Shaping a helical minibinder against a WXG100 protein

The target is a WXG100 family type VII secretion target from Butyrivibrio, possibly a single domain of it: MADKNSITPELLKDRAMKFEELADSLKKDVLYVLEESDEKTFDSWKGEEADMFRVKEDVVIDSLKDDLDKTVKLAEQMRYLLSKSERTSK

The starting design is a minibinder of 67 residues: LKEAKMYLKRAKEKVKKLFKMKEEANKNDPELVKELKKKYDKVIELIEEAIELAEEIEELLEELEEN

Computed backbone of the complex, before any changes:
């Protein structure tokens, strides 16, 4: 039972914290890339075709944002649960 | 945590779809397409790193429970 010293609740909390940080960074980086991409694509492209493309793109972008938001929430929830179950014994 | 991996995999597919849409839209400007591909690939790598970390956490949880 105790031979798992290197795999402790603290190790799990460290990994959960890193996952939350990575998920949050990912959400920010995705938005930045999408915004920059839109600027370059639509800088000179105007009209009905461009408007239709934006509509299709917005659906996918909104769904992507939702997936990333849910990922961040799950990361926060897991980190919280791991901290709660351990009672944080500093 | 299976749910977090599910959302990340869905996000990766959507990023790939968005790139293909941008590739089609800008196919007359291949220099721009190459620049966009680099940026989208970087984001995809970050998503893959997040999936791997989630899998590592899942494995650690299983090891604690089985012992």
């Amino acid at each position: 039972m105790a031979d798992k010293n290197s795999i402790t609740p603290e190790l799990l909390k460290d990994r959960a914290m890193k996952f939350e940080e990575l998920a949050d960074s990912l959400k920010k980086d995705v938005l930045y890339v999408l915004e920059e991409s839109d600027e370059k694509t639509f800088d000179s492209w105007k009209g009905e075709e461009a408007d239709m493309f934006r509509v299709k793109e917005d659906v996918v972008i909104d769904s992507l944002k939702d997936d990333l938001d849910k990922t961040v929430k799950l990361a926060e929830q897991m980190r919280y649960l791991l901290s709660k179950s351990e009672r944080t014994s500093k | 945590l299976k749910e977090a991996k599910m959302y990340l995999k869905r996000a990766k597919e959507k990023v790939k779809k968005l790139f293909k849409m941008k590739e089609e839209a800008n196919k007359n400007d291949p220099e721009l397409v190459k620049e966009l591909k680099k940026k989208y690939d970087k984001v995809i790598e970050l998503i893959e790193e997040a999936i791997e970390l989630a899998e590592e956490i899942e494995e650690l949880l299983e090891e604690l429970e089985e012992n």

The site is long and mostly helical, and the binder lays two helices along it. Toward one end, the target offers a nonpolar patch of Phe19, Leu74 and Met78. The middle presents Leu26, Val60 and Leu64, bordered by Asp29 and Asp67, and the other end includes the polar Ser37, Asp38, Thr41 and Glu57. All structures and outcomes here come from computational prediction, not from measurement. Each mutant is made from, and compared with, the best design so far, called the working design.

The first mutant changes alanine 4 to valine in the binder's first helix, where the alanine rests against the target's Phe19 and Leu74. It ranks better and becomes the working design. Valine keeps both partners and also reaches the target's Thr71, so its branched side chain probably fills space that a lone methyl group leaves open.

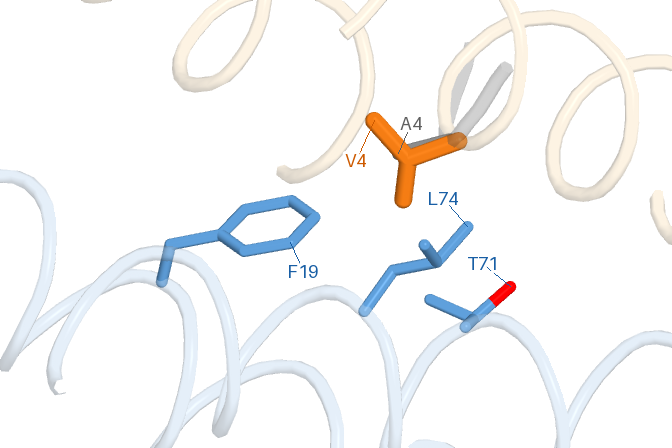
Alanine 4 to valine, with the old side chain in gray, the new one in orange, and the target's Phe19, Thr71 and Leu74 in blue. Each close-up shows one of several predicted models, with close polar atoms joined by dashes; a bond that most other predictions lack is treated as absent in the text.

Further along the first helix, arginine 10 to lysine alters a residue that forms a salt bridge with the target's Asp67. The ranking hardly moves, and arginine stays. The shorter lysine only grazes Asp67, which suggests that this bridge contributes little.

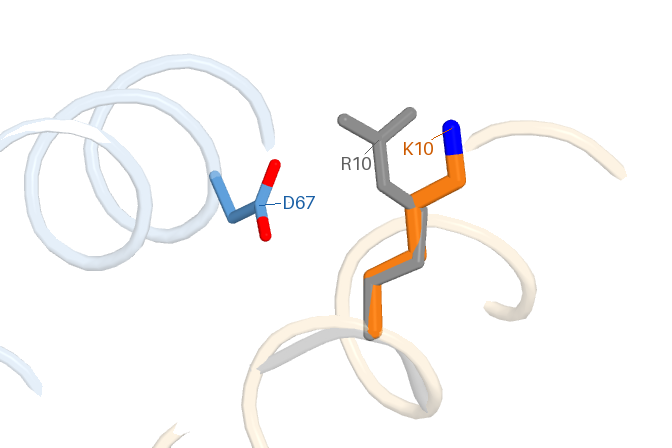
Arginine 10 to lysine, beside the target's Asp67.

In the second helix, leucine 46 to methionine replaces a side chain lying against the target's Leu26 and Asp29. This mutant ranks about the same and is set aside. Methionine holds those contacts and adds the target's Ser25, but the extra reach appears to be worth little on its own.

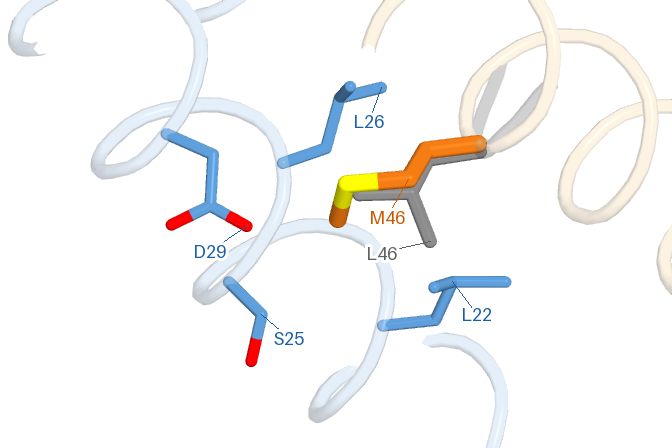
Leucine 46 to methionine, with the target's Leu22, Ser25, Leu26 and Asp29.

The next mutant pairs leucine 8 to asparagine with leucine 61 to methionine. The former leucine, in the first helix, touches the target's Phe19 and Thr71, while the latter, in the second, touches its Leu12. Predicted stability is essentially unchanged, and neither substitution is kept. The binder's Met61 still meets Leu12. Its Asn8 leaves Phe19 and hydrogen bonds to Thr71, which its Val4 no longer touches. The new bond may offset the lost packing.

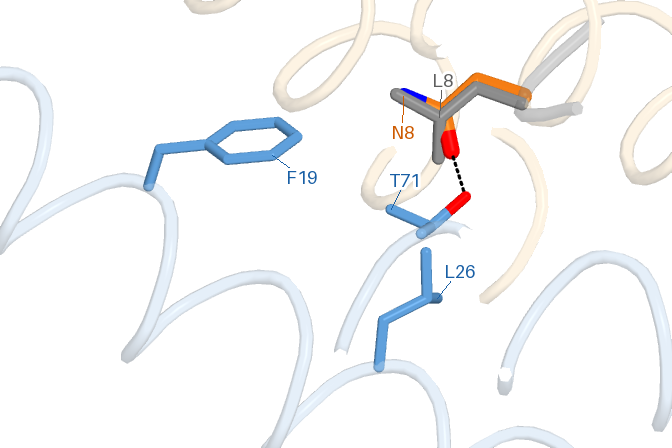
Leucine 8 to asparagine, near the target's Phe19, Leu26 and Thr71.

Leucine 1 to methionine now comes together with leucine 46 to methionine. The binder's Leu1 sits in the loop at the start of the chain, against the target's Met78, and its Leu46 lies on the target's Leu26 and Asp29. The pair is predicted to stabilize the complex greatly, and both substitutions enter the working design. The binder's Met1 keeps the same partner, its Met46 adds the target's Ser25, and its Val43 shifts from the target's Val33 to Asp29. Since Met46 alone makes no clear difference, the gain presumably needs Met1, either by itself or in combination. The contacts do not explain its size.

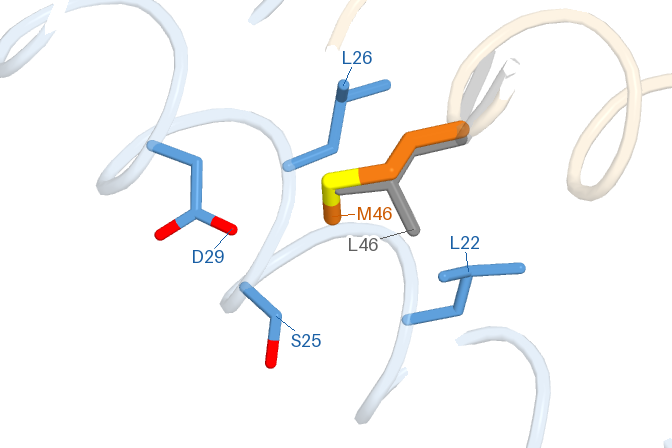
Leucine 46 to methionine, one half of the pair, with the target's Leu22, Ser25, Leu26 and Asp29.

Arginine 10 to lysine returns in this new background, where the arginine only brushes the target's Asp67. The mutant ranks level with the working design and is not kept. Lysine makes equally faint contact, so the two positive side chains seem interchangeable here.

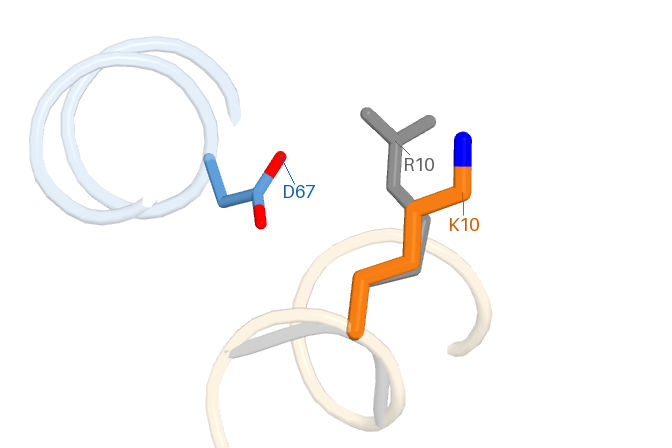
Arginine 10 to lysine, shown with the target's Asp67.

Lysine 17 to arginine changes a first-helix residue that leans on the target's Val60. There is no appreciable change in rank, and lysine remains. Arginine leans on the same valine, probably because both side chains offer a nonpolar stretch beneath a charged tip.

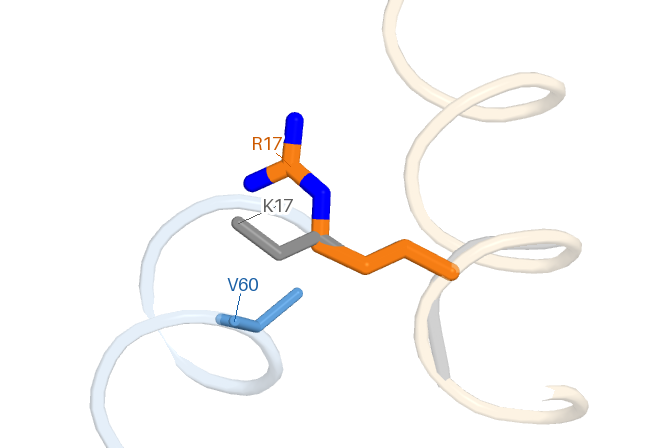
Lysine 17 to arginine, next to the target's Val60.

Leucine 8 to isoleucine moves the branch point of a side chain touching the target's Phe19 and Thr71. The complex is predicted to be about as stable as before, so leucine stays. Isoleucine meets the same partners. Taken with the asparagine result, this suggests a fairly tolerant position.

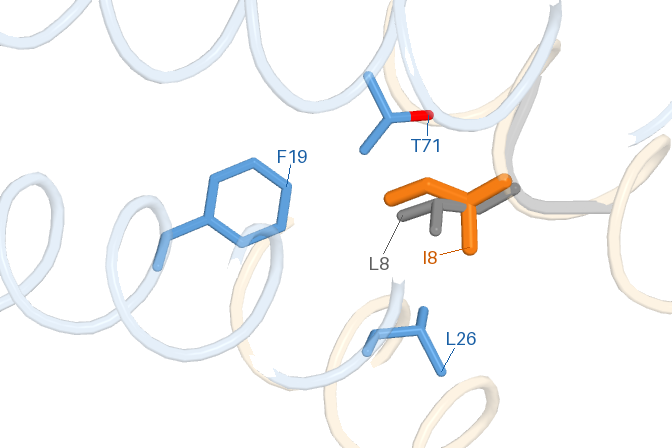
Leucine 8 to isoleucine, with the target's Phe19, Leu26 and Thr71.

Another mutant combines tyrosine 7 to aspartate with methionine 46 to threonine. The tyrosine, in the first helix, covers the target's Asp67, Lys70 and Leu74, and the methionine spans its Ser25, Leu26 and Asp29. The combination ranks worse and is dropped. The binder's Asp7 loses the ring's packing and puts a negative charge near Asp67, its Thr46 reaches only Leu26, and its Val4 parts from the target's Thr71. Repulsion and lost surface are both plausible causes, and their shares cannot be separated.

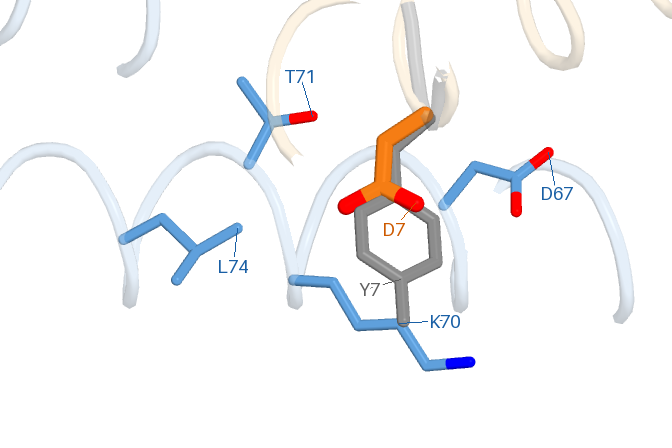
Tyrosine 7 to aspartate, with the target's Asp67, Lys70, Thr71 and Leu74.

Valine 4 to glutamine and alanine 11 to asparagine both fall in the first helix. The valine sits among the target's Phe19, Thr71 and Leu74, while the alanine scarcely reaches its Leu64, Asp67 and Leu68. Together they are predicted to destabilize the complex severely, and neither is retained. The binder's Gln4 keeps only Leu74. Its Asn11 presses against the alanine's neighbors and hydrogen bonds to Thr71. Amides give up favorable interactions with water when they enter largely nonpolar surroundings, a cost that may outweigh the added contacts.

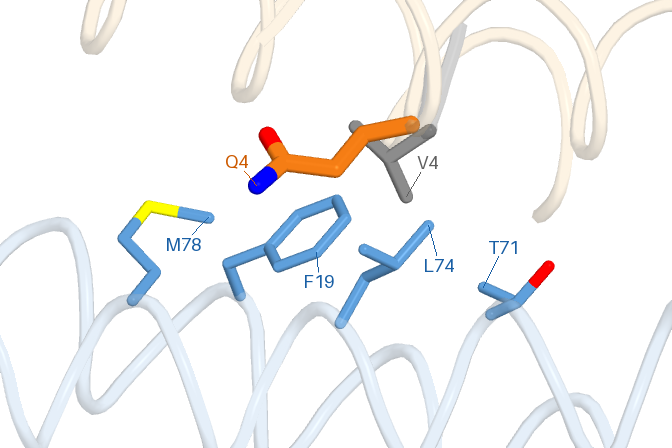
Valine 4 to glutamine, with the target's Phe19, Thr71, Leu74 and Met78.

Lysine 17 to methionine is tried with leucine 36 to tyrosine. The lysine touches the target's Val60, and the leucine, in the second helix, touches its Ser37. This mutant ranks worse, leaving the working design as it is. The binder's Met17 stays on Val60. Its Tyr36 lies against the target's Ser37 and Lys40, with hydrogen bonds to the backbone of Ser37 and Thr41 and to the Thr41 side chain. Meanwhile the binder's Asn26 loses its packing against Thr41. The ring may crowd this polar end, though removing the lysine's charge could also matter.

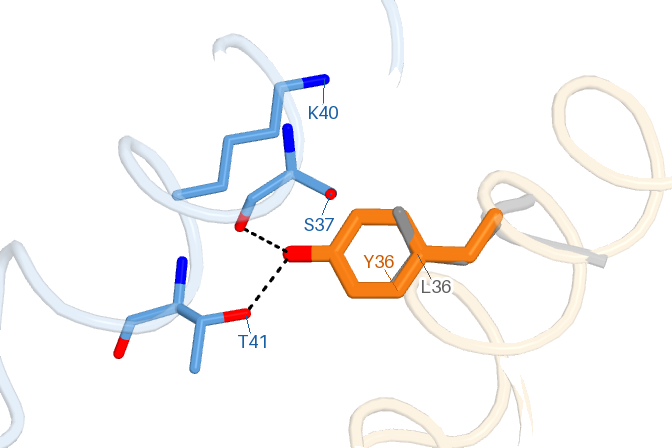
Leucine 36 to tyrosine, with the target's Ser37, Lys40 and Thr41.

Alanine 54 to valine enlarges a second-helix residue facing the target's Phe19. The ranking holds steady, and alanine stays. Valine touches Phe19, but the binder's Ile57 ceases to, so one contact seems simply to replace another.

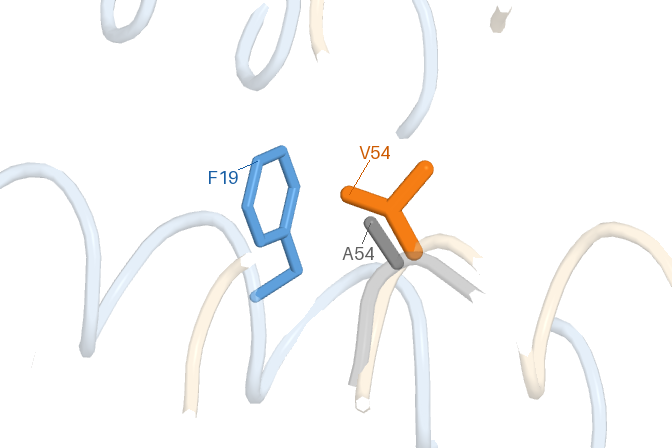
Alanine 54 to valine, facing the target's Phe19.

Next come alanine 11 to tryptophan and lysine 22 to asparagine, both in the first helix. The alanine lies just within reach of the target's Leu64, Asp67 and Leu68. The lysine forms salt bridges with the target's Asp38 and Glu57, hydrogen bonds to its Ser37 and rests against its Thr41 and Phe53. The mutant ranks far worse and is discarded. The binder's Trp11 engages the alanine's neighbors and the target's Leu26, while its Asn22 hydrogen bonds to Ser37, Thr41 and Glu57 but forms no salt bridge. Losing the charge is a likely cost. Contacts also disappear at the binder's Val4, Val43 and Leu64, hinting that the bulky tryptophan disturbs the fit.

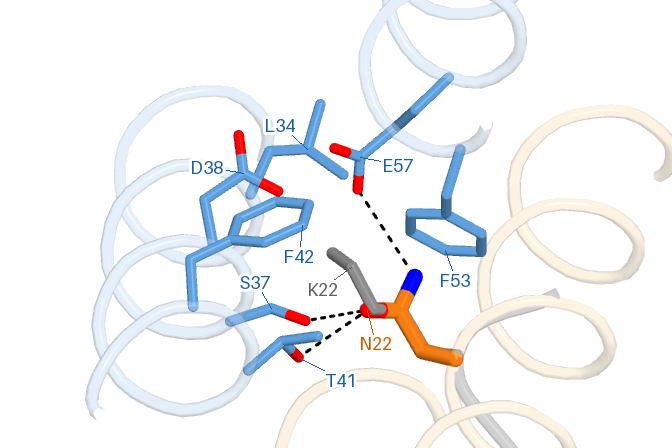
Lysine 22 to asparagine, with target residues including Ser37, Asp38, Thr41, Phe53 and Glu57.

Isoleucine 47 to alanine trims a second-helix side chain that touches the target's Leu26. The substitution is predicted to stabilize the complex and joins the working design. Alanine still touches Leu26, and the binder's Val15 now reaches the target's Val30. The smaller residue may let the helices settle more closely against the target.

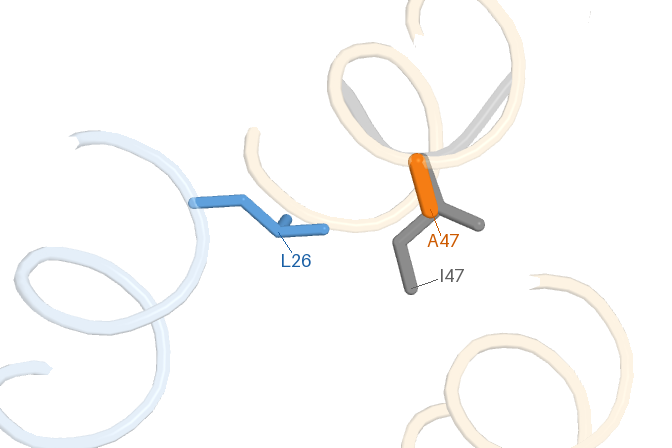
Isoleucine 47 to alanine, beside the target's Leu26.

Leucine 18 to valine shortens a first-helix residue nestled among the target's Leu34, Val60 and Ile61. The two designs rank about equally, and leucine is retained. Valine keeps all of these partners, which suggests that either nonpolar side chain can serve.

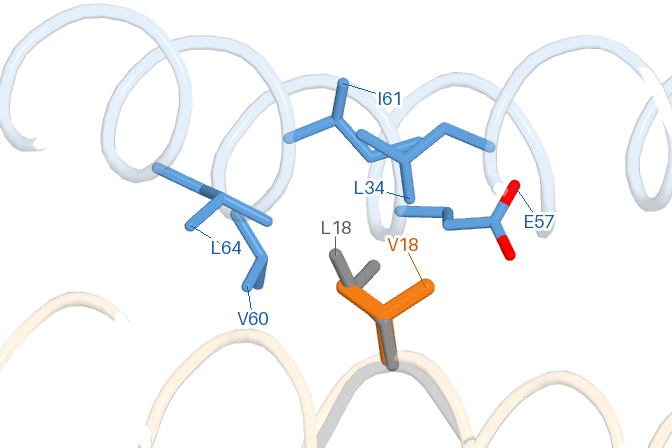
Leucine 18 to valine, with target residues including Leu34, Val60 and Ile61.

Lysine 14 to valine is paired with lysine 22 to leucine. The binder's Lys14, in the first helix, runs along the target's Val60, Ser63 and Leu64, hydrogen bonding to Ser63 and forming a salt bridge with Asp67. Its Lys22 bridges to the target's Asp38 and Glu57 and also meets Ser37 and Thr41. A large destabilization is predicted, so both lysines stay. The binder's Val14 retains Val60 and Leu64, its Leu22 retains only Thr41, and nearby first-helix packing thins. The likely problem is that acidic target residues lose their positive partners, although neither substitution is tested alone.

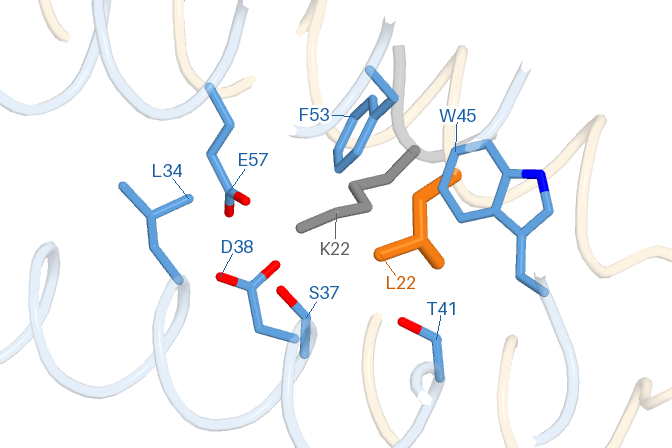
Lysine 22 to leucine, with target residues including Ser37, Asp38, Thr41 and Glu57.

Lysine 14 to proline and valine 15 to tryptophan change adjacent residues. The lysine engages the target's Val60, Ser63, Leu64 and Asp67, and the valine touches its Val30 and Leu64. The result ranks worse and is not carried forward. The binder's Pro14 keeps only Leu64. Its Trp15 adds the target's Val33 and Leu34, but its Leu18 and Tyr40 lose hold of Leu34. Proline removes a salt bridge and tends to distort helices, and tryptophan appears to displace its neighbors, so either could contribute.

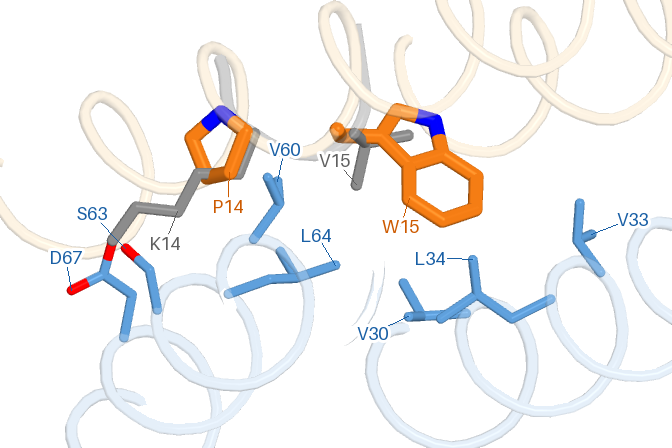
Lysine 14 to proline and valine 15 to tryptophan, with the target's Val30, Val33, Leu34, Val60, Ser63, Leu64 and Asp67.

Leucine 36 to glutamine puts a polar side chain where leucine touches the target's Ser37. It makes little difference to the ranking and is not adopted. Glutamine keeps that contact, while the binder's Lys39 comes near the like-charged Lys40 of the target. The position apparently does not require a nonpolar residue.

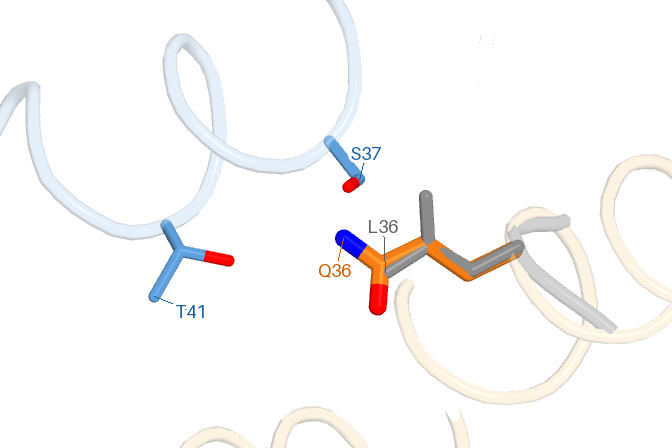
Leucine 36 to glutamine, with the target's Ser37 and Thr41.

The best design overall carries leucine 1 to methionine, alanine 4 to valine, leucine 46 to methionine and isoleucine 47 to alanine. It ranks far better than the start, and its interface is predicted with confidence. Its sequence is: MKEVKMYLKRAKEKVKKLFKMKEEANKNDPELVKELKKKYDKVIEMAEEAIELAEEIEELLEELEEN

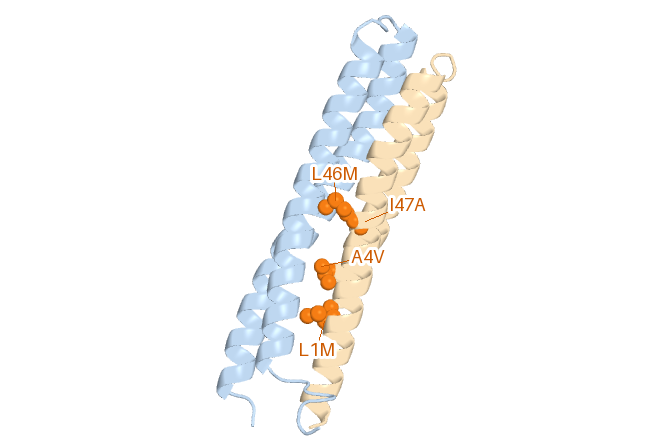
The whole final complex, with the target in pale blue, the binder in pale orange and the side chains that differ from the start as orange spheres.

Against this target, the predictions favor nonpolar side chains sized to their space: valine at binder position 4 for the target's Phe19 and Leu74, alanine at 47 against its Leu26, and methionines at 1 and 46 together. They also favor keeping the binder's Tyr7, its small Ala11, and its Lys14 and Lys22 opposite the target's Asp67, Asp38 and Glu57, although that evidence comes from paired substitutions. Binder positions 8, 10, 17, 18, 36 and 54 accept modest changes without gain.

The changes to avoid, also judged from pairs, are a negative charge beside the target's Asp67, amides at binder positions 4 and 11, large rings at 11, 15 and 36, and uncharged replacements for the lysines at 14 and 22. Added contacts and hydrogen bonds are no guarantee of a better prediction, especially when they come at the expense of neighboring packing or charge pairing.